# Reading a nanobody interface with acylphosphatase

Our target is an acylphosphatase from Methanoregulaceae.

Target sequence: MKKVLVRVRGRVQGVGFRYFVRDAAMIHGVTGWVKNNPDGSVSVAASGEEGILRDFLQDLWAKDDPIIRVNAMHTEWHDADNPGEGFEIRR

Starting nanobody sequence: EVQLVESGGGLVQPGGSLRLSCAASGFTFSDYRMSWVRQAPGKGLEWIGYIRGDGSADYNPSLKSLVTISRDNSKNTLYLQMNSLRAEDTATYYCAKLPVPDSGGSWSGPSMIYWGQGTTVTVSS

Backbone model:
């Protein structure tokens, strides 16, 4: 079990990115949350098996979206004991 | 145009088995991971698992002993085999196309998440 904390930079607020992240989490079976930060970036916390989390992170680049543009991601990996339930969009 | 159409749902008795299908079109099926997700009445979505182009799969640990995901790339069809069905397995079952090609190499074709409309399974005596 792993947990990853991600900060995503780019055109990622006000463009549907948090909903895209939630949908991606649901189809990978990843639990956690996503929120907008005051500086325009988006934070993501995700828990799951390491291989699944790596696939999930690759998908977050949103490469073909006409509006969302991810320019950079910073990730921090941690061990985790228990995943939470579901995946939520936080304020 | 990407289309995903689930089929094979219906009424089944507890302890029974059922195989669901998802017919895919509009993209190179073998390049993409595919996922099964379900939603029980009044509940949120529950991930079942996903399968890679080469046929290897990862599963929700709580469902792993009850389900098998497979695919036939020559028929552009994804399958979900469910065994020992229980009333709690009553749900609408959806297939979904994951947005990134399987191997992490150069991206080709559509990179968005696409969902089918779902097929309903009812487990009742």
């Amino acid at each position: 079990m792993k947990k990853v904390l991600v900060r995503v930079r780019g055109r990622v607020q006000g463009v549907g990115f948090r909903y895209f992240v939630r949908d991606a989490a649901m189809i990978h079976g990843v639990t956690g949350w996503v929120k907008n930060n005051p500086d325009g970036s988006v934070s993501v916390a995700a828990s799951g098996e390491e291989g699944i989390l790596r696939d999930f992170l690759q998908d977050l680049w949103a490469k073909d979206d006409p509006i969302i543009r991810v320019n950079a991601m910073h990730t921090e990996w941690h061990d985790a004991d228990n995943p939470g339930e579901g995946f939520e969009i936080r304020r | 145009e990407v289309q995903l159409v689930e089929s094979g749902g219906g009424l089944v008795q507890p302890g029974g088995s059922l195989r669901l299908s998802c017919a895919a079109s509009g993209f190179t099926f073998s390049d993409y991971r595919m996922s099964w997700v379900r939603q029980a009445p009044g509940k949120g979505l529950e991930w079942i698992g996903y399968i890679r182009g080469d046929g290897s799969a990862d599963y929700n640990p709580s469902l792993k002993s009850l389900v098998t995901i497979s695919r036939d790339n020559s028929k552009n069809t994804l399958y979900l085999q469910m065994n020992s069905l229980r009333a709690e397995d009553t749900a609408t079952y959806y297939c979904a196309k994951l947005p990134v090609p399987d191997s992490g190499g150069s991206w080709s074709g559509p990179s968005m998440i696409y969902w089918g409309q779902g097929t309903t399974v009812t487990v009742s005596s």

Every structure and effect here comes from a computed prediction, and none has been confirmed by experiment.

## The CDR loops and the target's helices

We begin with four mutations in the binder, numbered sequentially along its chain: R52K, P99I, W107N and I113K. In CDR2, R52 forms a salt bridge with target D55. In CDR3, P99 rests on target D59, W107 on target K63, and I113 on target F20, D23, A24 and I27.

The predicted effect is negative, so the starting design remains our parent sequence, the one we build on. The variant has no reliable pose to inspect. Putting lysine into the largely hydrophobic surroundings of I113 may be costly, but we cannot separate the four changes.

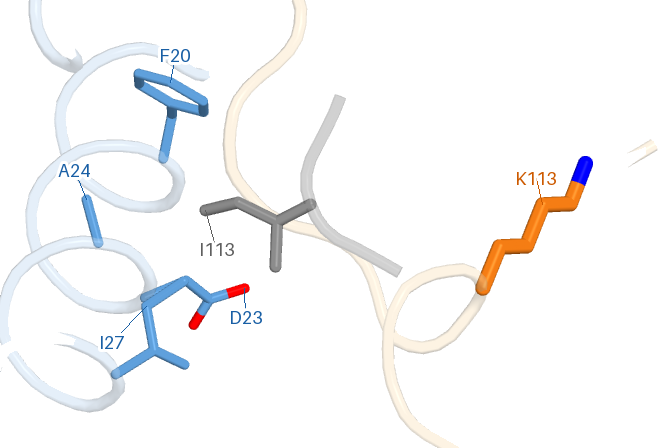
I113K overlaid on the parent's pose near target F20, D23, A24 and I27, with the old side chain gray, the new one orange and target residues blue. Dashes in these pictures mark polar contacts in a single prediction; the description keeps to bonds found in a majority of the models.

Next comes R33K, in CDR1. The arginine hydrogen-bonds to target H28 and forms salt bridges with target D55 and D59. This mutation is predicted to be tolerated, ranking about level, and the parent sequence stays. Lysine keeps only the bridge to D59, which suggests that a positive charge there does much of the job.

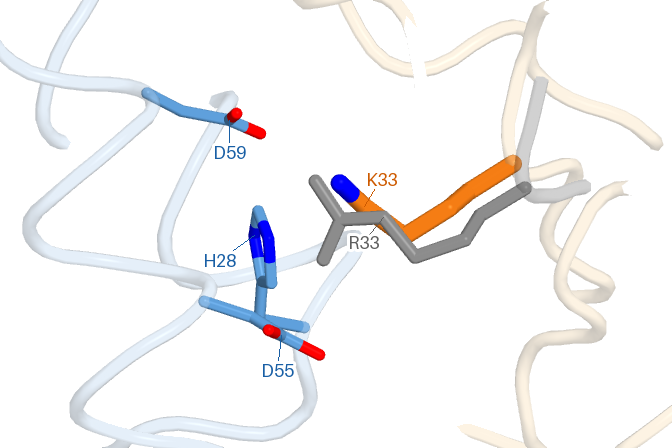
R33K beside target H28, D55 and D59.

Now take R33S with W107I, replacing that same arginine and the tryptophan lying against target K63. The pair ranks lower and is set aside. No dependable pose emerges, so the cause could be the lost charge, the lost aromatic surface, or both.

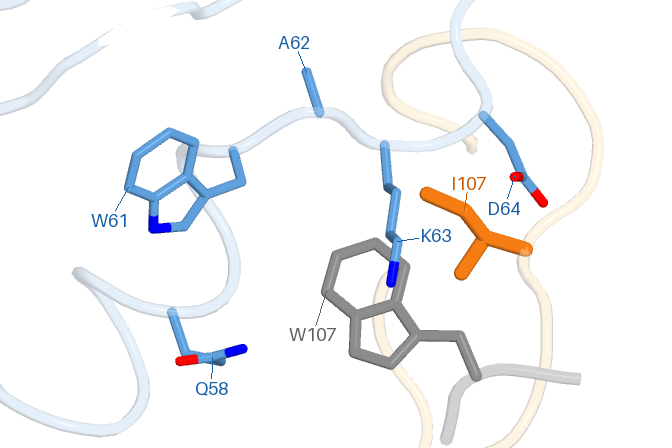
W107I overlaid on the parent's pose near target A62, K63 and D64.

M112R changes a CDR3 methionine that has no consistent contact with the target. The predicted effect is positive, and R112 joins the parent sequence. Yet the arginine only grazes target F20, so its contacts do not explain the gain. Extra positive charge may suit this acidic face of the target.

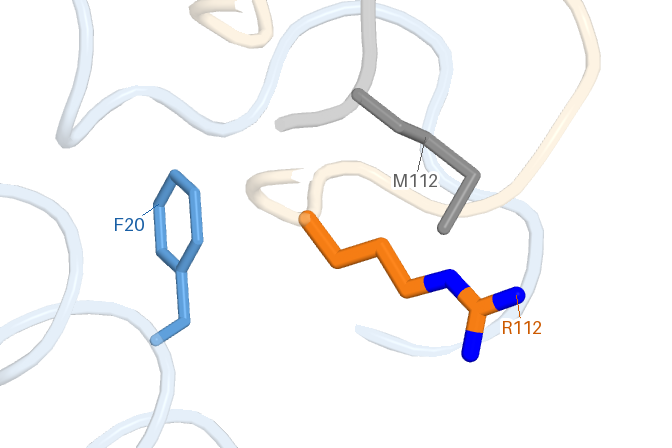
M112R beside target F20.

Staying in CDR3, we combine L98K and S111F. L98 lies against target I27 and H28. S111 now touches target F20, A62 and D65, with a backbone hydrogen bond to D65.

The combination is predicted to be damaging, and we keep neither mutation. K98 forms a salt bridge with target D59, while binder R33 loses its own. F111 keeps the serine's neighbors and reaches D59, but lacks the hydrogen bond. Perhaps the new bridge merely displaces an old one, leaving nothing to offset the losses.

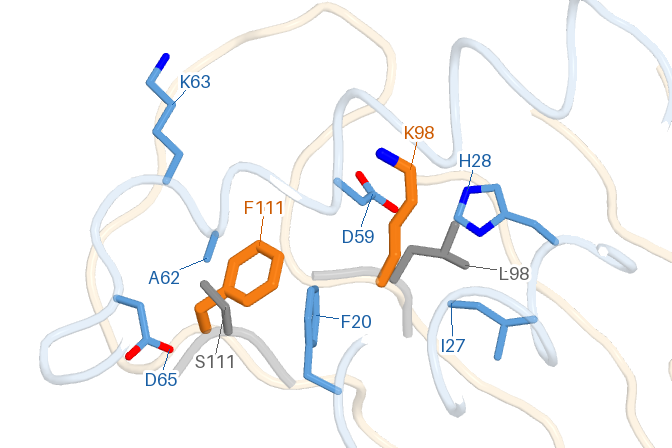
L98K and S111F among target F20, I27, H28, D59, A62 and D65.

## Around target I27 and H28

What about R33Q with Y50F? In the parent sequence, R33 hydrogen-bonds to target H28 and pairs with target D59. Y50, in CDR2, leans on H28 and hydrogen-bonds to target D55.

This variant ranks far lower, cannot be placed with confidence, and is dropped. Glutamine has no charge and phenylalanine no hydroxyl, so a plausible reading is that both target aspartates lose a partner at once.

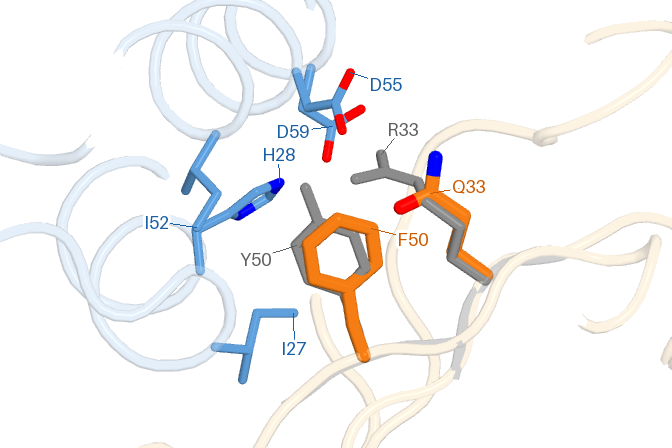
R33Q and Y50F overlaid on the parent's pose near target H28, D55 and D59.

S35W changes a CDR1 serine that sits against target I27 and hydrogen-bonds to its backbone. The predicted effect is strongly negative, and serine stays. We have no trustworthy pose, but tryptophan is probably too bulky for a spot so close to the target's main chain.

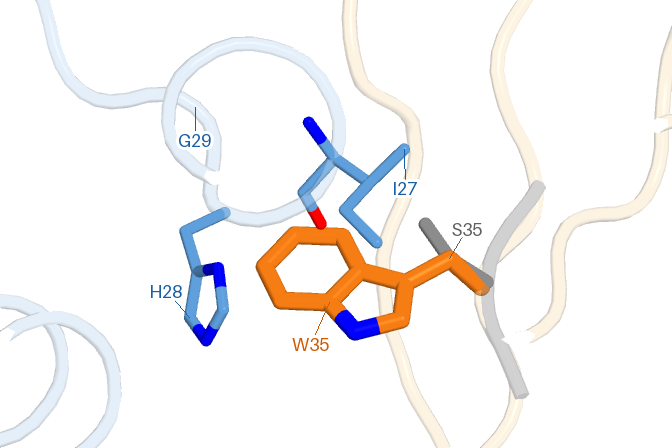
S35W overlaid on the parent's pose near target I27, H28 and G29.

The next step pairs R33K with S111G. Recall that R33 engages target H28 and D59, while S111 meets target F20, A62 and D65. The variant ranks far higher, and both mutations join R112 in the parent sequence.

K33 keeps the hydrogen bond to H28 and the bridge to D59. G111 only brushes F20 and D65, while binder L98 trades target H28 for D23 and A24. Glycine may free CDR3 to settle differently, although this step alone cannot divide the credit.

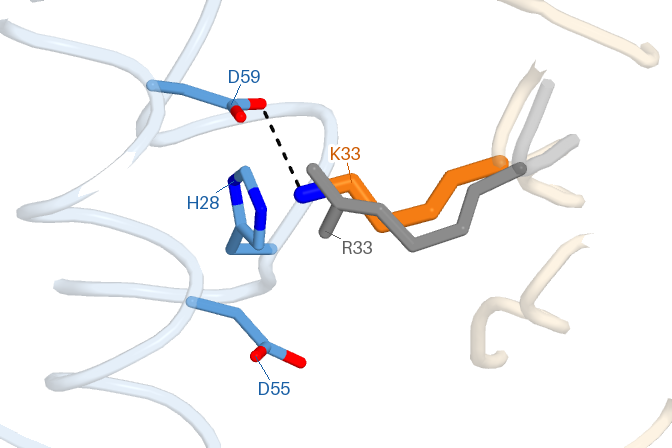
R33K with target H28, D55 and D59.

## CDR3, the target's loop and the neighboring helices

Consider W107S. In the current parent sequence, this tryptophan spreads over target F20 and the loop from A62 to D65. The mutation is predicted to be severely damaging and goes no further. Serine hardly reaches target K63 and D64, the pose shifts, and binder K33 loses its hydrogen bond to target H28. The broad ring seems to help hold the binder's orientation.

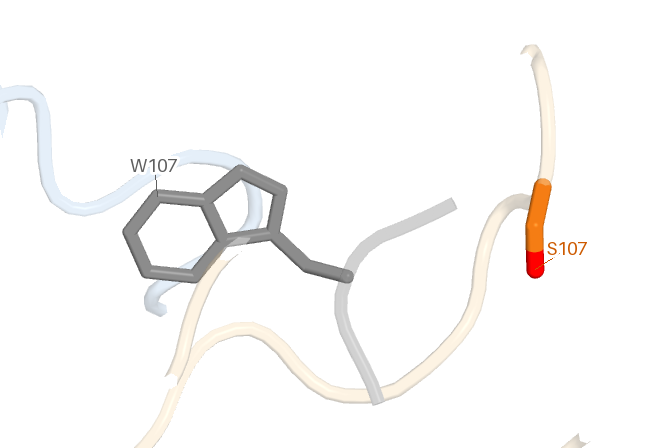
W107S, with the parent binder overlaid on the variant's pose.

Then we have S35I with Y50H. S35 bonds to the backbone of target I27, and Y50 touches target H28 and I52 while bonding to D55. The predicted effect is large and negative, so the parent sequence stands. Without a credible pose we can only infer that isoleucine removes one hydrogen bond and that the shorter histidine may miss the other.

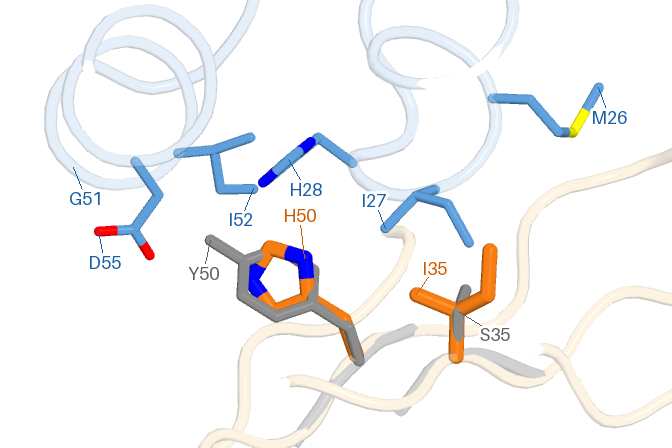
S35I and Y50H overlaid on the parent's pose near target I27, H28, I52 and D55.

G111S puts serine back where glycine lightly touches target F20 and D65. It ranks far lower, and we keep glycine.

Notice that serine regains its packing on target F20, A62 and D65, along with the backbone hydrogen bond. Meanwhile, binder L98 loses target D23 and A24. This step isolates glycine's value in this background, and suggests that a local bond can come at the expense of the fit elsewhere in the loop.

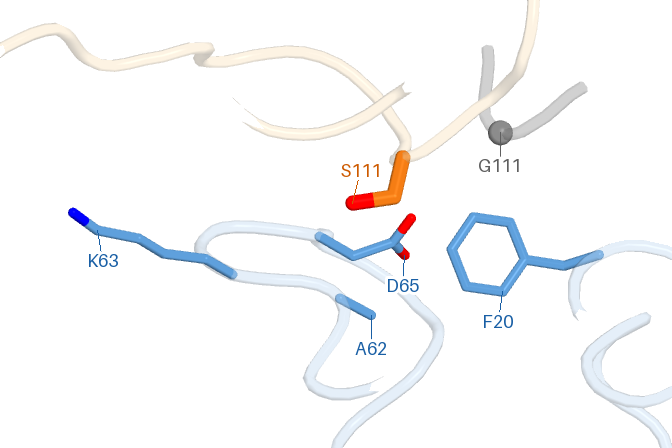
G111S near target F20, A62, K63 and D65.

Let us turn to L98F, at the base of CDR3, where leucine contacts target F20, D23, A24 and I27. The change is predicted to be highly damaging and is discarded. Phenylalanine touches only target I27 and H28, and binder K33 loses its hydrogen bond to H28. The rigid ring probably cannot fit where leucine sits.

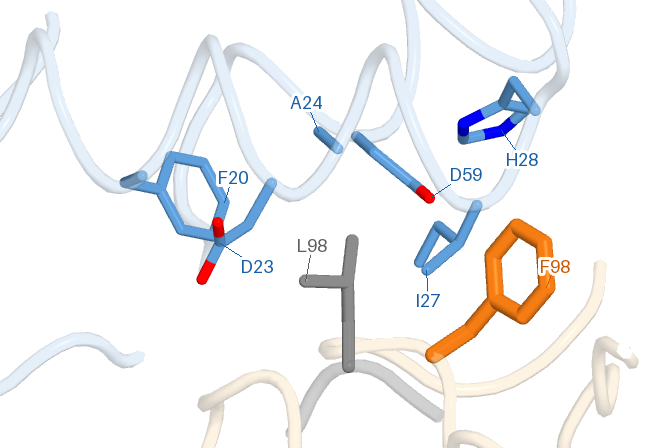
L98F among target F20, D23, A24, I27, H28 and D59.

L98A trims that same leucine, with the same neighbors, to a methyl group. The predicted effect is roughly neutral, and the parent sequence keeps leucine. Alanine retains only target I27, but binder P99 picks up target F20 and D23. That compensation may be why this position accepts a smaller residue more readily than a larger one.

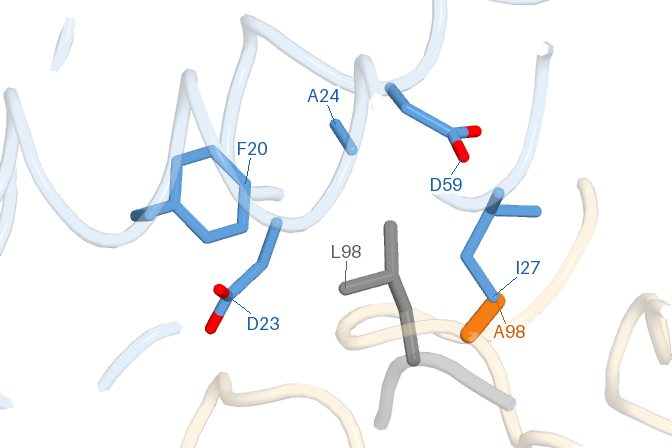
L98A among target F20, D23, A24, I27 and D59.

## The center and rim of the interface

Back in CDR1, we combine K33Y and S35L. K33 bonds to target H28 and pairs with D59, while S35 bonds to the backbone of target I27. The variant ranks far lower and is not retained. Its placement is uncertain, but both replacements add bulk, one removing a charge and the other a hydroxyl. Either could be responsible.

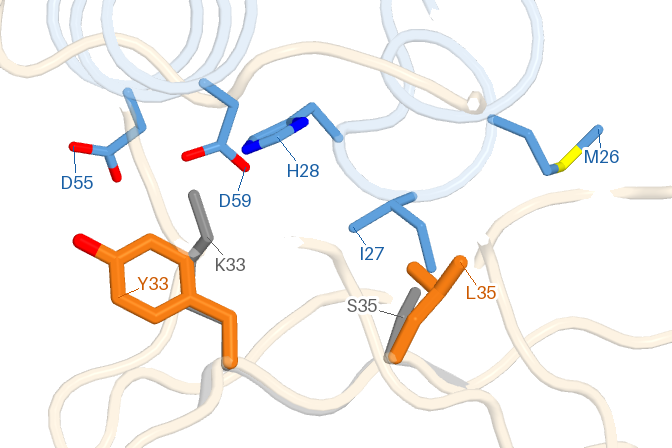
K33Y and S35L overlaid on the parent's pose near target I27, H28, D55 and D59.

Now D58W, L98A, V100G and G111S arrive together. Binder D58, in CDR2, touches target I52 and sits near the like charge of target D55. L98 contacts target F20, D23, A24 and I27, V100 rests on target F20 and D59, and G111 skims target F20 and D65.

The set is predicted to be advantageous, and all four enter the parent sequence. W58 lies across target E49, G51 and I52. A98 and G100 make only faint contact, and S111 meets target F20 and A62.

D58W is a tempting explanation, since it removes a likely repulsion and adds packing surface, but no step isolates it. And G111S alone is strongly damaging in the predictions, so either its cost is outweighed here or the smaller residues at 98 and 100 let the loop accommodate it.

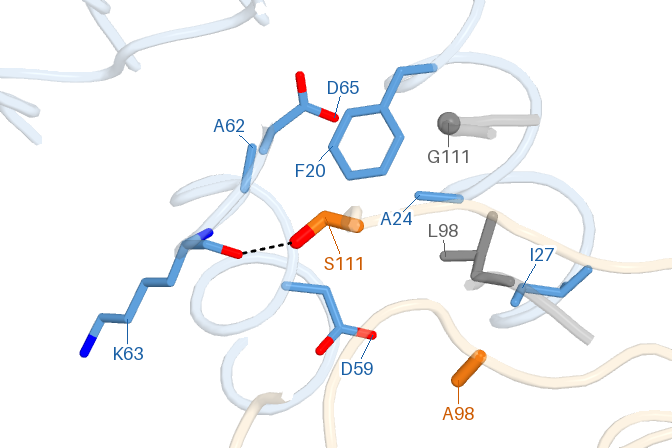
L98A and G111S near target F20, I27, D59, A62 and D65.

With S35I alone, we again replace the serine bonded to the backbone of target I27. The predicted effect is strongly negative, and the parent sequence is unchanged. Isoleucine still touches I27 but makes no hydrogen bond, and the binder's framework residues L45 and W47 lose their packing on target M26 and I27, respectively. Both small size and the hydroxyl probably matter, consistent with the other variants at this position.

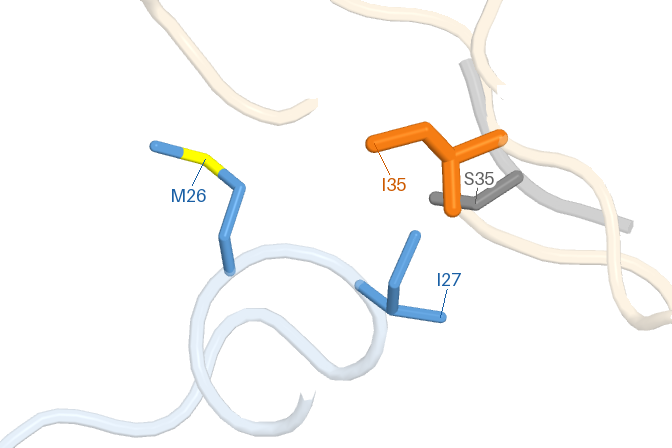
S35I beside target M26 and I27.

## The interface as a whole

The best design overall carries R33K, D58W, L98A, V100G and M112R. It ranks far higher than the start, and its interface is predicted with confidence.

Final sequence: EVQLVESGGGLVQPGGSLRLSCAASGFTFSDYKMSWVRQAPGKGLEWIGYIRGDGSAWYNPSLKSLVTISRDNSKNTLYLQMNSLRAEDTATYYCAKAPGPDSGGSWSGPSRIYWGQGTTVTVSS

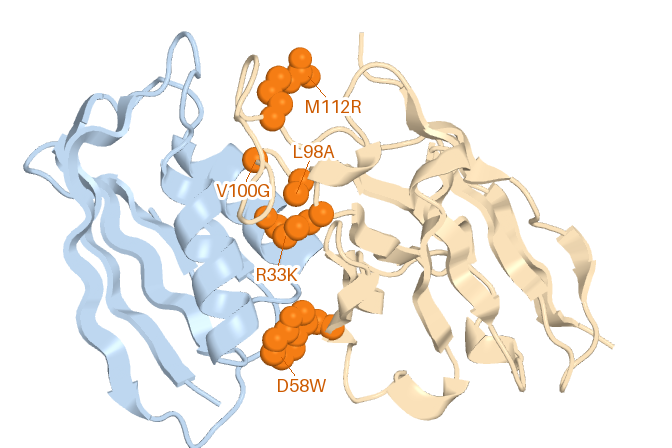
The final complex, with the target pale blue, the binder pale orange and side chains that differ from the start as orange spheres.

So what does this target want from a binder? At the center, the predictions favor a small hydrogen-bonding residue, serine, at binder position 35, against the backbone of target I27. Around it, the binder's hydrophobic V37, L45, W47, I113 and W115 cover the patch around target M26 and I27.

Along the acidic helix, they favor lysine or arginine at binder position 33, facing target D59, with binder Y50 and R52 engaging target D55. The evidence for those last two comes only from contacts and combined mutations. At the edges, they favor tryptophan at binder position 107, against the target's loop at A62 and K63, and more tentatively tryptophan over aspartate at binder position 58.

Within CDR3, they favor arginine at 112 and accept leucine or alanine at 98, while the choice of glycine or serine at 111 appears to depend on the rest of the sequence. They advise against bulk at 35, phenylalanine at 98 and a small residue at 107, and every variant lacking the positive charge at 33 ranks lower, though always alongside another mutation.